# An antibody Fv against a phage minor tail protein

The surface we are covering lies where a helix runs alongside strands and their connecting loops. It offers leucines, alanines and tyrosines, with polar groups among them. It belongs to a minor tail protein from an unclassified member of the Caudoviricetes, the tailed phages, and our sequence may be just one domain. Every structure and every effect on binding here is inferred by computation, not observed in an experiment.

The target: MTITETPTYTVRAMADGMILSDLTGGDWESAKSAYAALERYYLNLPDASLATGVTLQLFTESTGYVEYEVTFA

The starting Fv: VH: QVQLVQSGAEVKKPGASVKVSCKASGYNFNDYLINWVRQAPGQGLEWMGWIFPYGGITNYAQKVQGRVTMTADTSTSTAYMDLRSLRSDDTAVYYCARREGFLPLDYIVGMDVWGQGTTVTVSS VL: DIVMTQTPLSLSVTPGQPASISCKSSQSVTNRYGISYLYWYLQKPGQPPQLLIYEASNRFSGVPDRFSGSGSGTDFTLKISRVEAEDVGIYYCMQIARSPITFGQGTKVEIK

Predicted structure:
């Protein structure tokens, strides 16, 4: 059996060049779950303007390929 | 008035588990990460991971991955850190500390409020 | 992992004299816009760490102005212009630029 590294993913929130927080090293299902939860967090803020300009990304760590991305208006 | 209050000291045998609580007050619990940081006797600080209470989103240090579970109860504003399969080198003071979560702010102030620490002793 | 290296590890200071602590990171902790994810803490005996300096150079609320931070990239410095008895303890630098969050080994400051 060949041991290969399972891809790992980062969920990142950032605004105006500042990384707010990174969630690193997750598998696909945990990264998707975190991305969805953070998307709900931003959409459910009592003041929608608090999310303005935030970019939320899910990307593959080994390649940098962005699987999901949203920027909140 | 922002406060983090932790549960009391624990003495455990190797192979057991420990669950430390961290009760927050004076701020919006869902908007901040709770970090867990430990300090072995006479040693420096070691980050274990954080939880974002909204959605229970966790980020664990690789060194403790697989042995740690961090949870949060938003109804009681309490975070928990459960460390399993304890070894003697898990003997430490365990701190919780809040940090800004995912709201964009002008600055990231970092871990500005810390709990008082919980001593966990693992011995045969 | 970003390794944070503090020098010196121990410092004995005459009251009223300055002190300086270096923190070097194995990778840059400064983003392309000049924001440094570098933090300084003081841990007094028997207490949790307390925040002194955030984002390399900003004093946290209530921290006396004798404390100052400087640096960017991989090289950072904490200065205490006039050391007082209450400044005794272990000083740590911390980075949050990349997971895992890492601390320096600590610098013990004491009065001689």
């Amino acid at each position: 059996m060949t041991i290969t590294e399972t891809p790992t993913y980062t969920v990142r929130a950032m605004a105006d060049g500042m990384i707010l927080s990174d969630l690193t090293g997750g598998d696909w299902e945990s990264a998707k779950s975190a991305y969805a939860a953070l998307e709900r967090y931003y959409l459910n803020l009592p003041d929608a303007s608090l999310a303005t300009g935030v970019t939320l990304q899910l990307f593959t760590e080994s390649t940098g390929y962005v699987e999901y991305e949203v920027t909140f208006a | 008035q922002v406060q983090l209050v932790q549960s009391g000291a624990e003495v455990k045998k190797p192979g057991a588990s420990v669950k430390v609580s961290c009760k927050a007050s004076g701020y919006n619990f869902n908007d901040y990460l709770i970090n867990w940081v430990r300090q072995a006797p006479g040693q420096g600080l070691e980050w274990m991971g954080w939880i974002f209470p909204y959605g229970g989103i966790t980020n664990y240090a690789q060194k403790v991955q697989g042995r740690v579970t961090m949870t949060a109860d938003t109804s009681t504003s309490t975070a928990y850190m459960d460390l399993r399969s304890l070894r003697s080198d898990d003997t430490a003071v365990y701190y919780c500390a809040r940090r800004e979560g995912f709201l964009p702010l002008d600055y990231i102030v970092g871990m500005d409020v810390w709990g008082q620490g919980t001593t966990v002793t693992v011995s045969s | 992992d970003i390794v944070m290296t503090q020098t010196p590890l121990s410092l004995s200071v005459t009251p009223g004299q300055p002190a300086s602590i270096s923190c070097k990171s194995s990778q840059s902790v400064t983003n392309r816009y000049g924001i440094s994810y570098l933090y300084w803490y003081l841990q007094k005996p028997g207490q949790p760490p307390q925040l002194l300096i955030y984002e390399a150079s900003n004093r946290f609320s209530g921290v006396p102005d004798r404390f100052s931070g400087s640096g960017s990239g991989t090289d950072f410095t904490l200065k205490i212009s006039r050391v007082e008895a209450e400044d005794v303890g272990i000083y740590y630098c911390m980075q949050i630029a990349r997971s895992p969050i890492t601390f320096g080994q600590g610098t013990k400051v004491e009065i001689k």

Binder residues carry H: for the heavy chain or L: for the light chain, and target residues have no prefix. Numbering runs sequentially along each chain, without an antibody scheme. Each variant is built on the best design so far, which we call the parent sequence, and is compared with it.

## CDR-H3 and its neighbours

We begin with H:G101S, in CDR-H3, where the glycine just grazes L20. This change is predicted to diminish binding sharply, and the model finds no reliable placement for the complex. Glycine fits tight spaces and allows unusual backbone angles, so the loop may need either property.

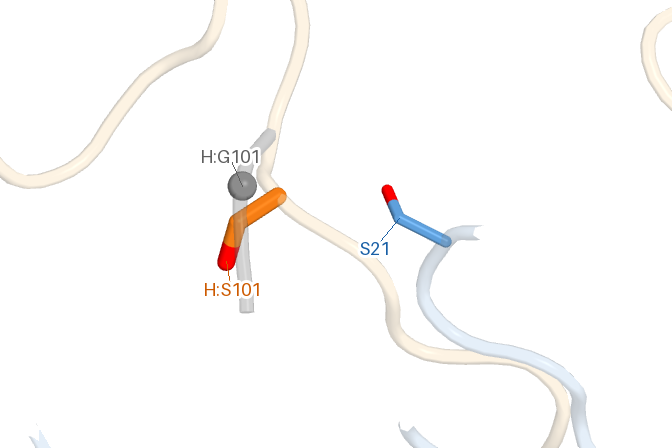
H:G101S near S21, overlaid on the parent's pose, with the old residue gray, the new one orange and the target blue. Throughout, dashed lines are the polar contacts of just the one model drawn; the description keeps to bonds found in a majority of the models.

Next door, we pair H:F102L with H:L103I. The phenylalanine lies against A13, S21, L38 and Y42, and its backbone hydrogen-bonds to Y42, while the leucine rests on Y41 and L45. The variant is far less likely to bind, by the model, and its position is uncertain. Both replacements are hydrophobic, which suggests that shape matters too, though we cannot divide the blame.

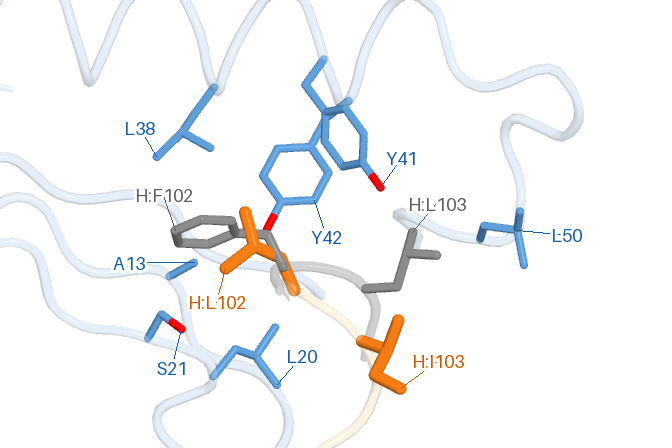
H:F102L and H:L103I overlaid on the parent's pose, among A13, L38, Y41 and Y42.

Now take H:Y54T together with H:G101S. The tyrosine, in CDR-H2, leans on R40 and Y41, and the glycine is the one beside L20. We expect this pair to reduce affinity greatly, and no dependable complex emerges. Since the serine alone does comparable damage, we learn little about the threonine.

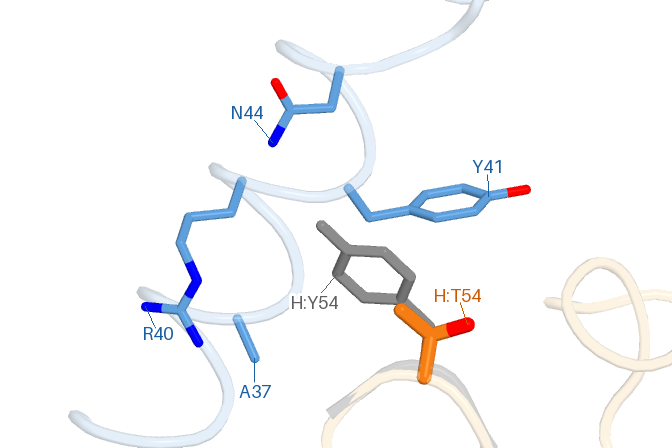
H:Y54T overlaid on the parent's pose, near R40, Y41 and N44.

What about H:L103I by itself, at the leucine that meets Y41 and L45? It is predicted to diminish binding severely, leaving the docking unresolved. Isoleucine has the same atoms as leucine but branches closer to the backbone, which may crowd the loop or alter its reach. This change would be enough to account for the earlier result with H:F102L.

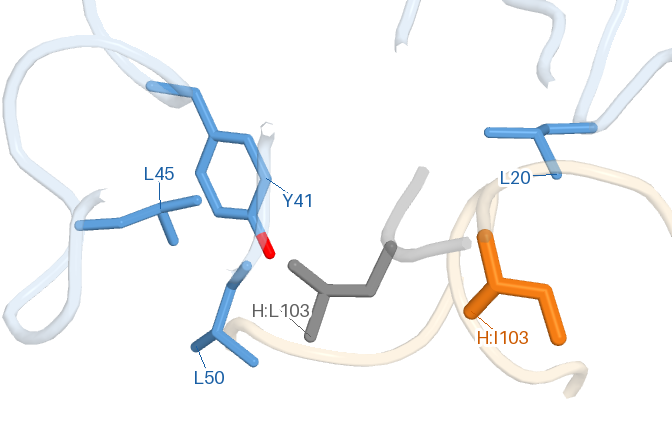
H:L103I overlaid on the parent's pose, beside Y41 and L45.

We then combine two aromatic changes, H:F102Y and L:Y33W. The phenylalanine sits among A13, S21, L38 and Y42, and the CDR-L1 tyrosine covers G17. By the model, binding becomes much less likely, with no convincing arrangement of the partners. The added hydroxyl might be buried without a partner, or the tryptophan might be too large. This variant cannot tell us which.

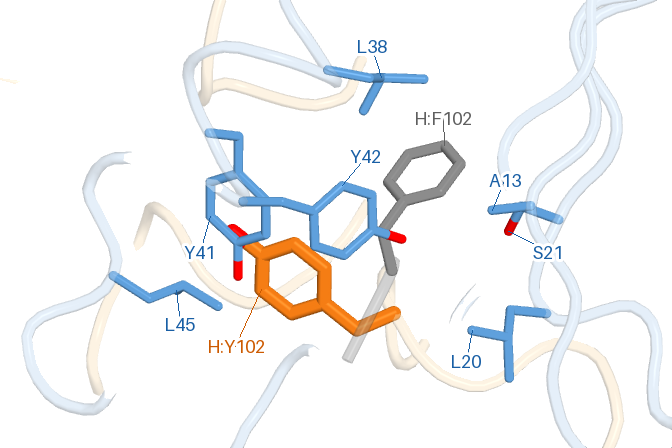
H:F102Y overlaid on the parent's pose, with A13, S21, L38 and Y42.

H:F102G removes the ring that touches those same residues. The change is expected to reduce affinity drastically, and the model cannot settle on a complex. Here the phenylalanine is tested alone. It probably bridges strand and helix, whereas glycine would leave a cavity and a looser loop. We still hold the starting sequence.

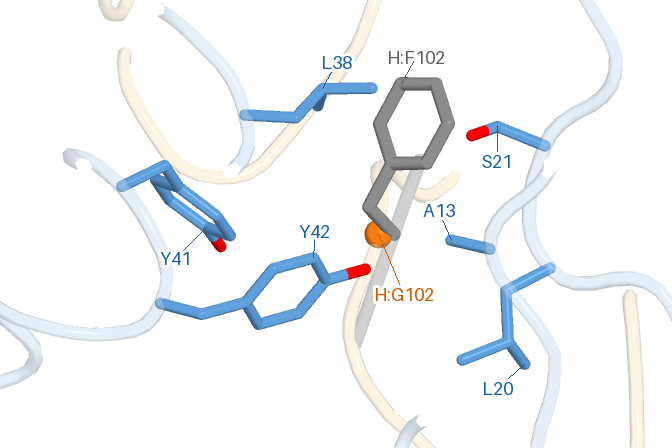
H:F102G amid A13, S21, L38 and Y42.

## The rim and the helical face

At the rim, we make H:L105T and L:E55I. The CDR-H3 leucine only brushes M18, and the CDR-L2 glutamate has no persistent contact with the target. Together they are predicted to boost binding, and this variant becomes the parent sequence.

The threonine now skims L20, the isoleucine makes no lasting contact, and H:P104 loses its packing against L50. These contacts do not explain the gain. Perhaps it helps to trim an exposed hydrophobic side chain, or to remove a negative charge facing an acidic protein, but neither change is tested alone.

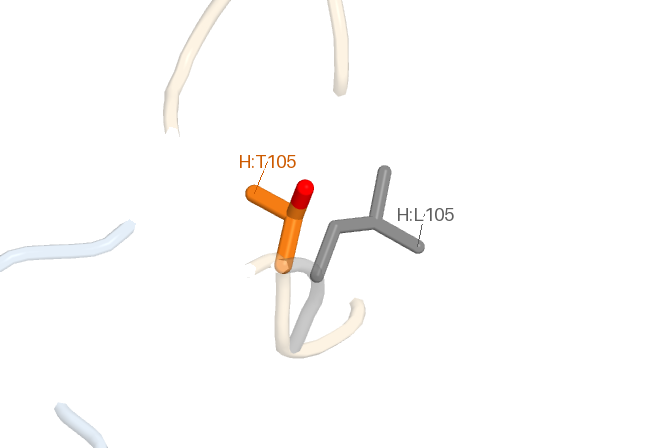
H:L105T, with no target residue close enough to be drawn.

On the helix, H:F52W enlarges a CDR-H2 ring that lies against L38 and Y41. This variant is less likely to bind, by the model, so we set it aside. The tryptophan keeps those partners and adds A37. However, H:I57 loses L38, H:N59 loses its packing on L23, and H:F102 loses A13. The larger ring seems to gain its own contact by displacing its neighbours.

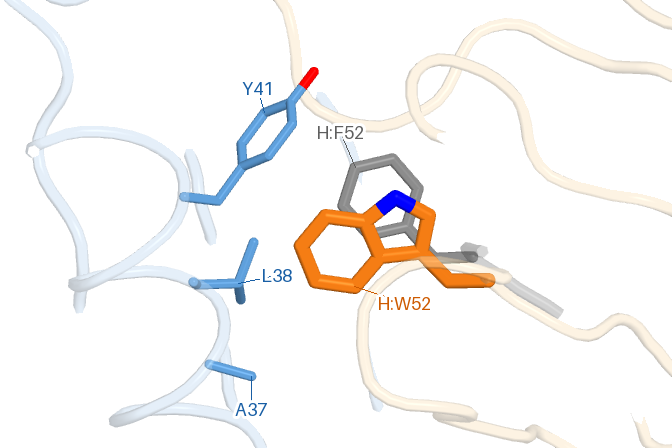
H:F52W against A37, L38 and Y41.

Further along, H:L103F puts a ring in place of the leucine resting on Y41 and L45. It is expected to reduce affinity steeply, and we get no trustworthy structure. With both isoleucine and phenylalanine faring badly, the site appears to select for leucine's particular shape.

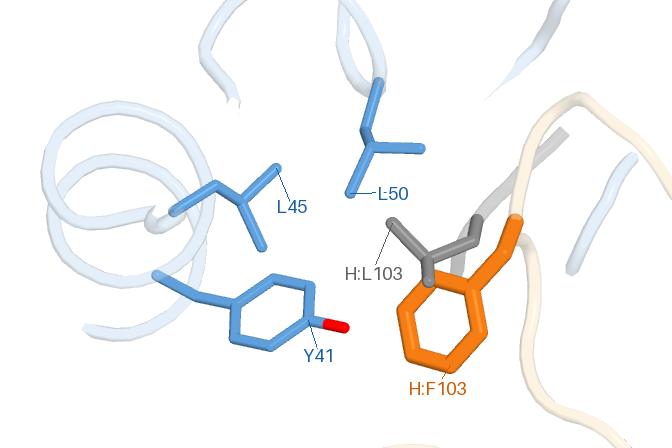
H:L103F overlaid on the parent's pose, near Y41, L45 and L50.

## CDR-L1

In the light chain, L:R32L replaces an arginine that has no stable contact with the target. Predicted binding stays about the same, and we keep the parent sequence. The leucine finds no steady partner either, so its hydrophobic surface presumably has nothing to offer here.

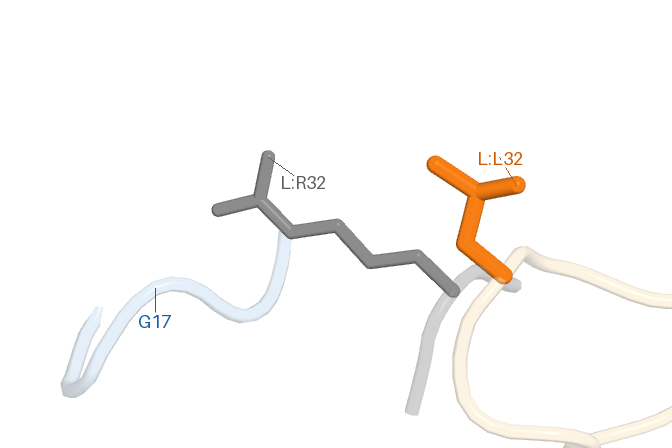
L:R32L in the vicinity of G17.

L:R32S gives that same unengaged arginine a small polar replacement. This change is expected to enhance affinity, and we carry it into the parent sequence. Serine also makes no regular contact, so the interface offers no direct explanation. Losing the charge is unlikely to be the whole reason, because leucine loses it too. A short, water-compatible side chain may simply suit this loop.

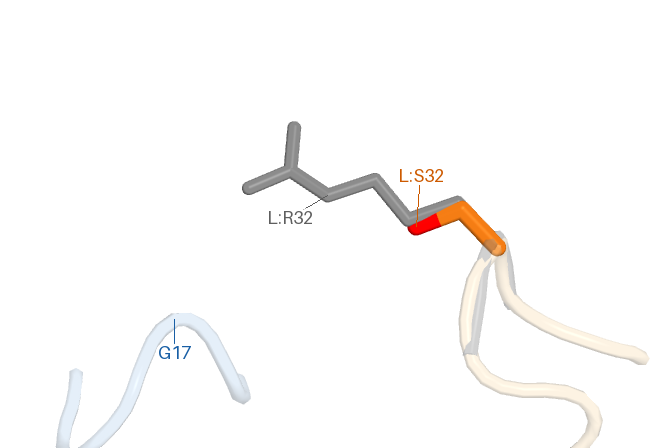
L:R32S in the vicinity of G17.

## The heavy chain at S21 and the helix

Back in CDR-H3, we try H:G101W. In the current parent sequence, the glycine's backbone hydrogen-bonds to S21. Tryptophan is predicted to diminish binding heavily, and the complex becomes ill defined. A backbone this close to the target plausibly leaves little room for a side chain, whether serine's or tryptophan's.

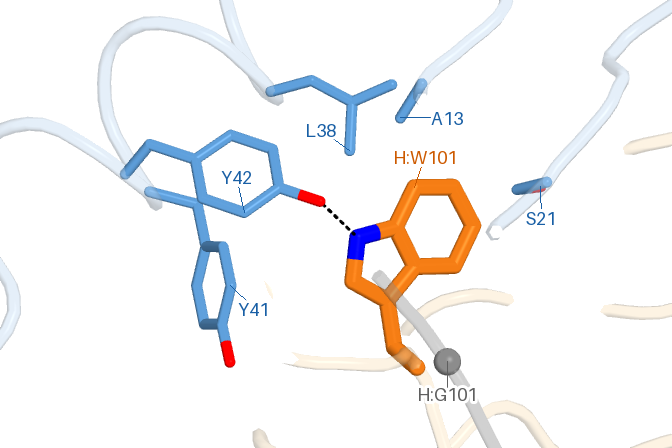
H:G101W among S21, L38, Y41 and Y42.

Now H:Y54T comes on its own. The tyrosine packs against R40 and Y41 and, in this parent, also hydrogen-bonds to N44. The model makes this variant much less likely to bind. Threonine still touches Y41 but loses R40 and N44. It has a hydroxyl, yet probably lacks the length and flat surface needed to span this stretch of helix.

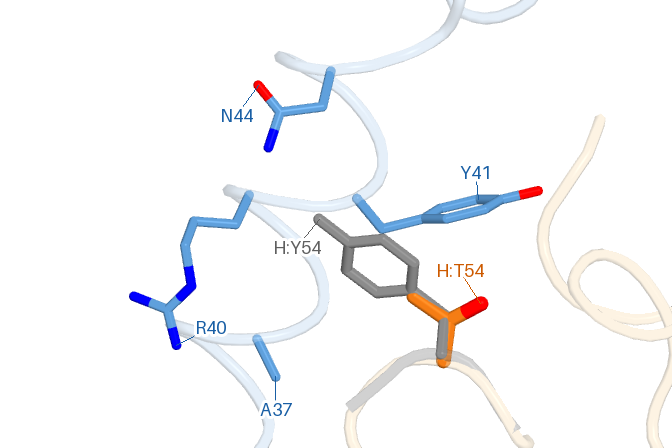
H:Y54T facing R40, Y41 and N44.

H:Y54F takes the hydroxyl off that tyrosine, and comes with H:N59S, which shortens an asparagine lying against L23. The pair is expected to reduce affinity by a wide margin. The ring stays on R40 and Y41, but the bond to N44 disappears and the serine hardly reaches L23. New packing between H:I108 and M18 does not compensate. The tyrosine's hydroxyl may matter, although the weakened L23 contact could be responsible as well.

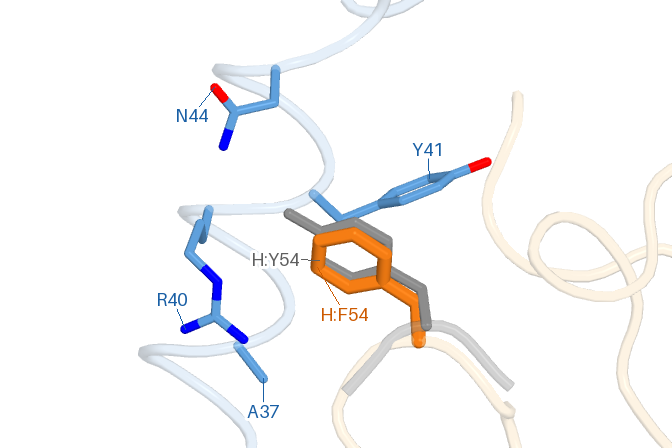
H:Y54F facing R40, Y41 and N44.

Consider H:Y54L with L:I35L. The first replaces the tyrosine spanning R40, Y41 and N44, and the second a CDR-L1 isoleucine in glancing contact with M18. Binding is predicted to diminish greatly, with no credible placement. Leucine has neither ring nor hydroxyl, which fits the other results at H:Y54, but the light-chain change may contribute.

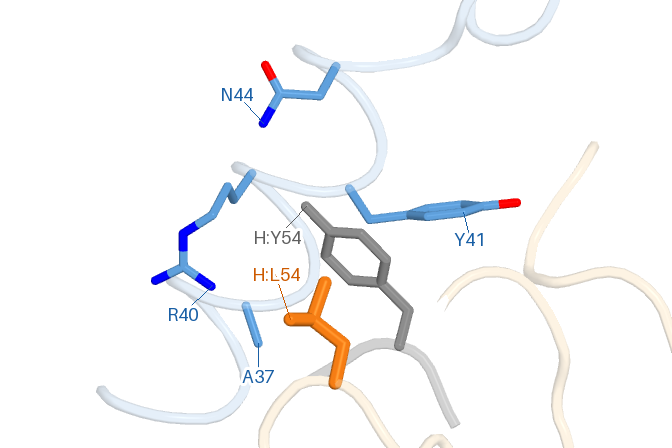
H:Y54L near R40, Y41 and N44.

H:G101A adds just a methyl group to the glycine whose backbone bonds to S21. By the model, this variant is far less likely to bind. The alanine packs against Y41, and the backbone bond to S21 is gone. So are the hydrogen bonds from H:R99 to S21 and the L20 backbone, and from H:D31 to Y41.

Packing appears elsewhere, with H:I57 on L23, H:L103 on L50 and L:N31 on M18, without making up the loss. Even a methyl seems to shift the loop out of its polar contacts, which would also explain the results for serine and tryptophan.

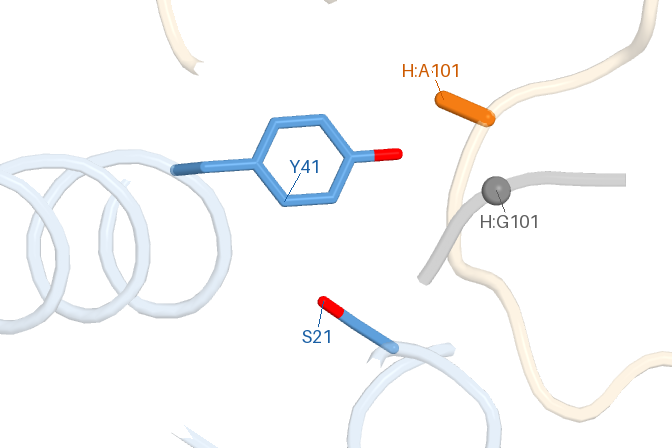
H:G101A with S21 and Y41.

In CDR-H2, we join H:F52Y to H:I57S. The phenylalanine meets L38 and Y41, and the isoleucine covers A34, A37 and L38. We expect affinity to be much reduced, and the model offers no firm structure. Both changes bring hydroxyls to a largely nonpolar patch, and serine also gives up bulk. Either could be costly.

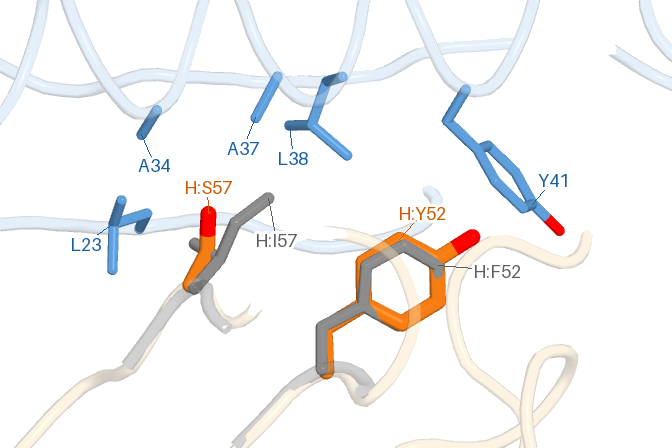
H:F52Y and H:I57S overlaid on the parent's pose, along A34, A37, L38 and Y41.

H:Y54N and H:R99M alter both sides of the site. The tyrosine engages R40, Y41 and N44, while the CDR-H3 arginine hydrogen-bonds to S21 and the backbone of L20. This combination is predicted to diminish binding profoundly, and its orientation is left in doubt. Asparagine lacks the tyrosine's reach, and methionine cannot donate the arginine's hydrogen bonds, though we cannot separate their effects.

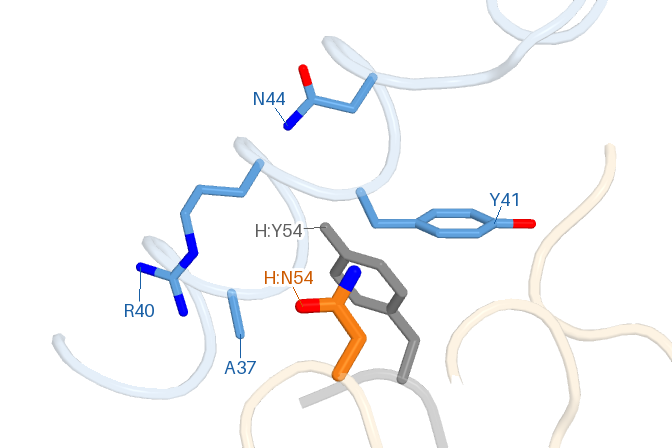
H:Y54N near R40, Y41 and N44.

## The whole interface

The best design carries H:L105T, L:E55I and L:R32S. It is far more likely to bind than the starting Fv, by the model, although the predicted interface is only moderately certain.

Its sequence: VH: QVQLVQSGAEVKKPGASVKVSCKASGYNFNDYLINWVRQAPGQGLEWMGWIFPYGGITNYAQKVQGRVTMTADTSTSTAYMDLRSLRSDDTAVYYCARREGFLPTDYIVGMDVWGQGTTVTVSS VL: DIVMTQTPLSLSVTPGQPASISCKSSQSVTNSYGISYLYWYLQKPGQPPQLLIYIASNRFSGVPDRFSGSGSGTDFTLKISRVEAEDVGIYYCMQIARSPITFGQGTKVEIK

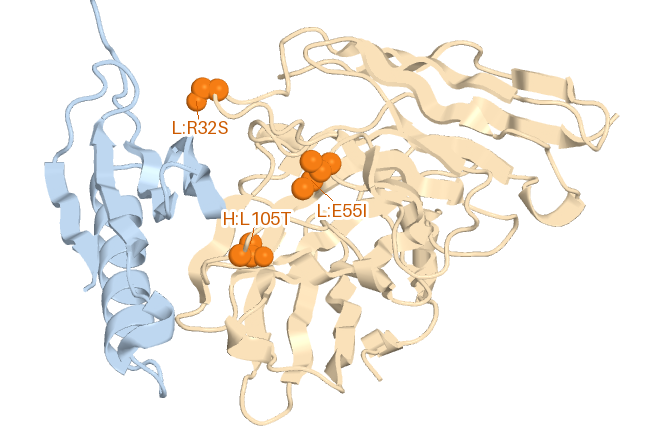
The final complex, with the target pale blue, the binder pale orange and the changed side chains as orange spheres.

So what does this target want? The predictions favor a closely fitted CDR-H3, with glycine at H:101 beside S21, phenylalanine at H:102 between strand and helix, and leucine at H:103 against Y41 and L45. On the helix, they favor phenylalanine over tryptophan at H:52, and at H:54 a tyrosine, which offers both a ring for R40 and Y41 and a hydrogen bond to N44.

Other positions support the modelled interface without having been tested alone. H:R99 and H:D31 provide hydrogen bonds to the strand and to Y41, respectively. H:I57 covers the nonpolar stretch of helix, H:W50 and H:N59 cover L23, H:P104 meets A15, L20 and V54, and L:Y33 lies over G17.

The predictions argue against any side chain at H:101, against shortening H:F102 or H:Y54, and against reshaping H:L103, even conservatively. The predicted gains come from the periphery, with a small polar serine at L:32 and the pairing of threonine at H:105 with isoleucine at L:55.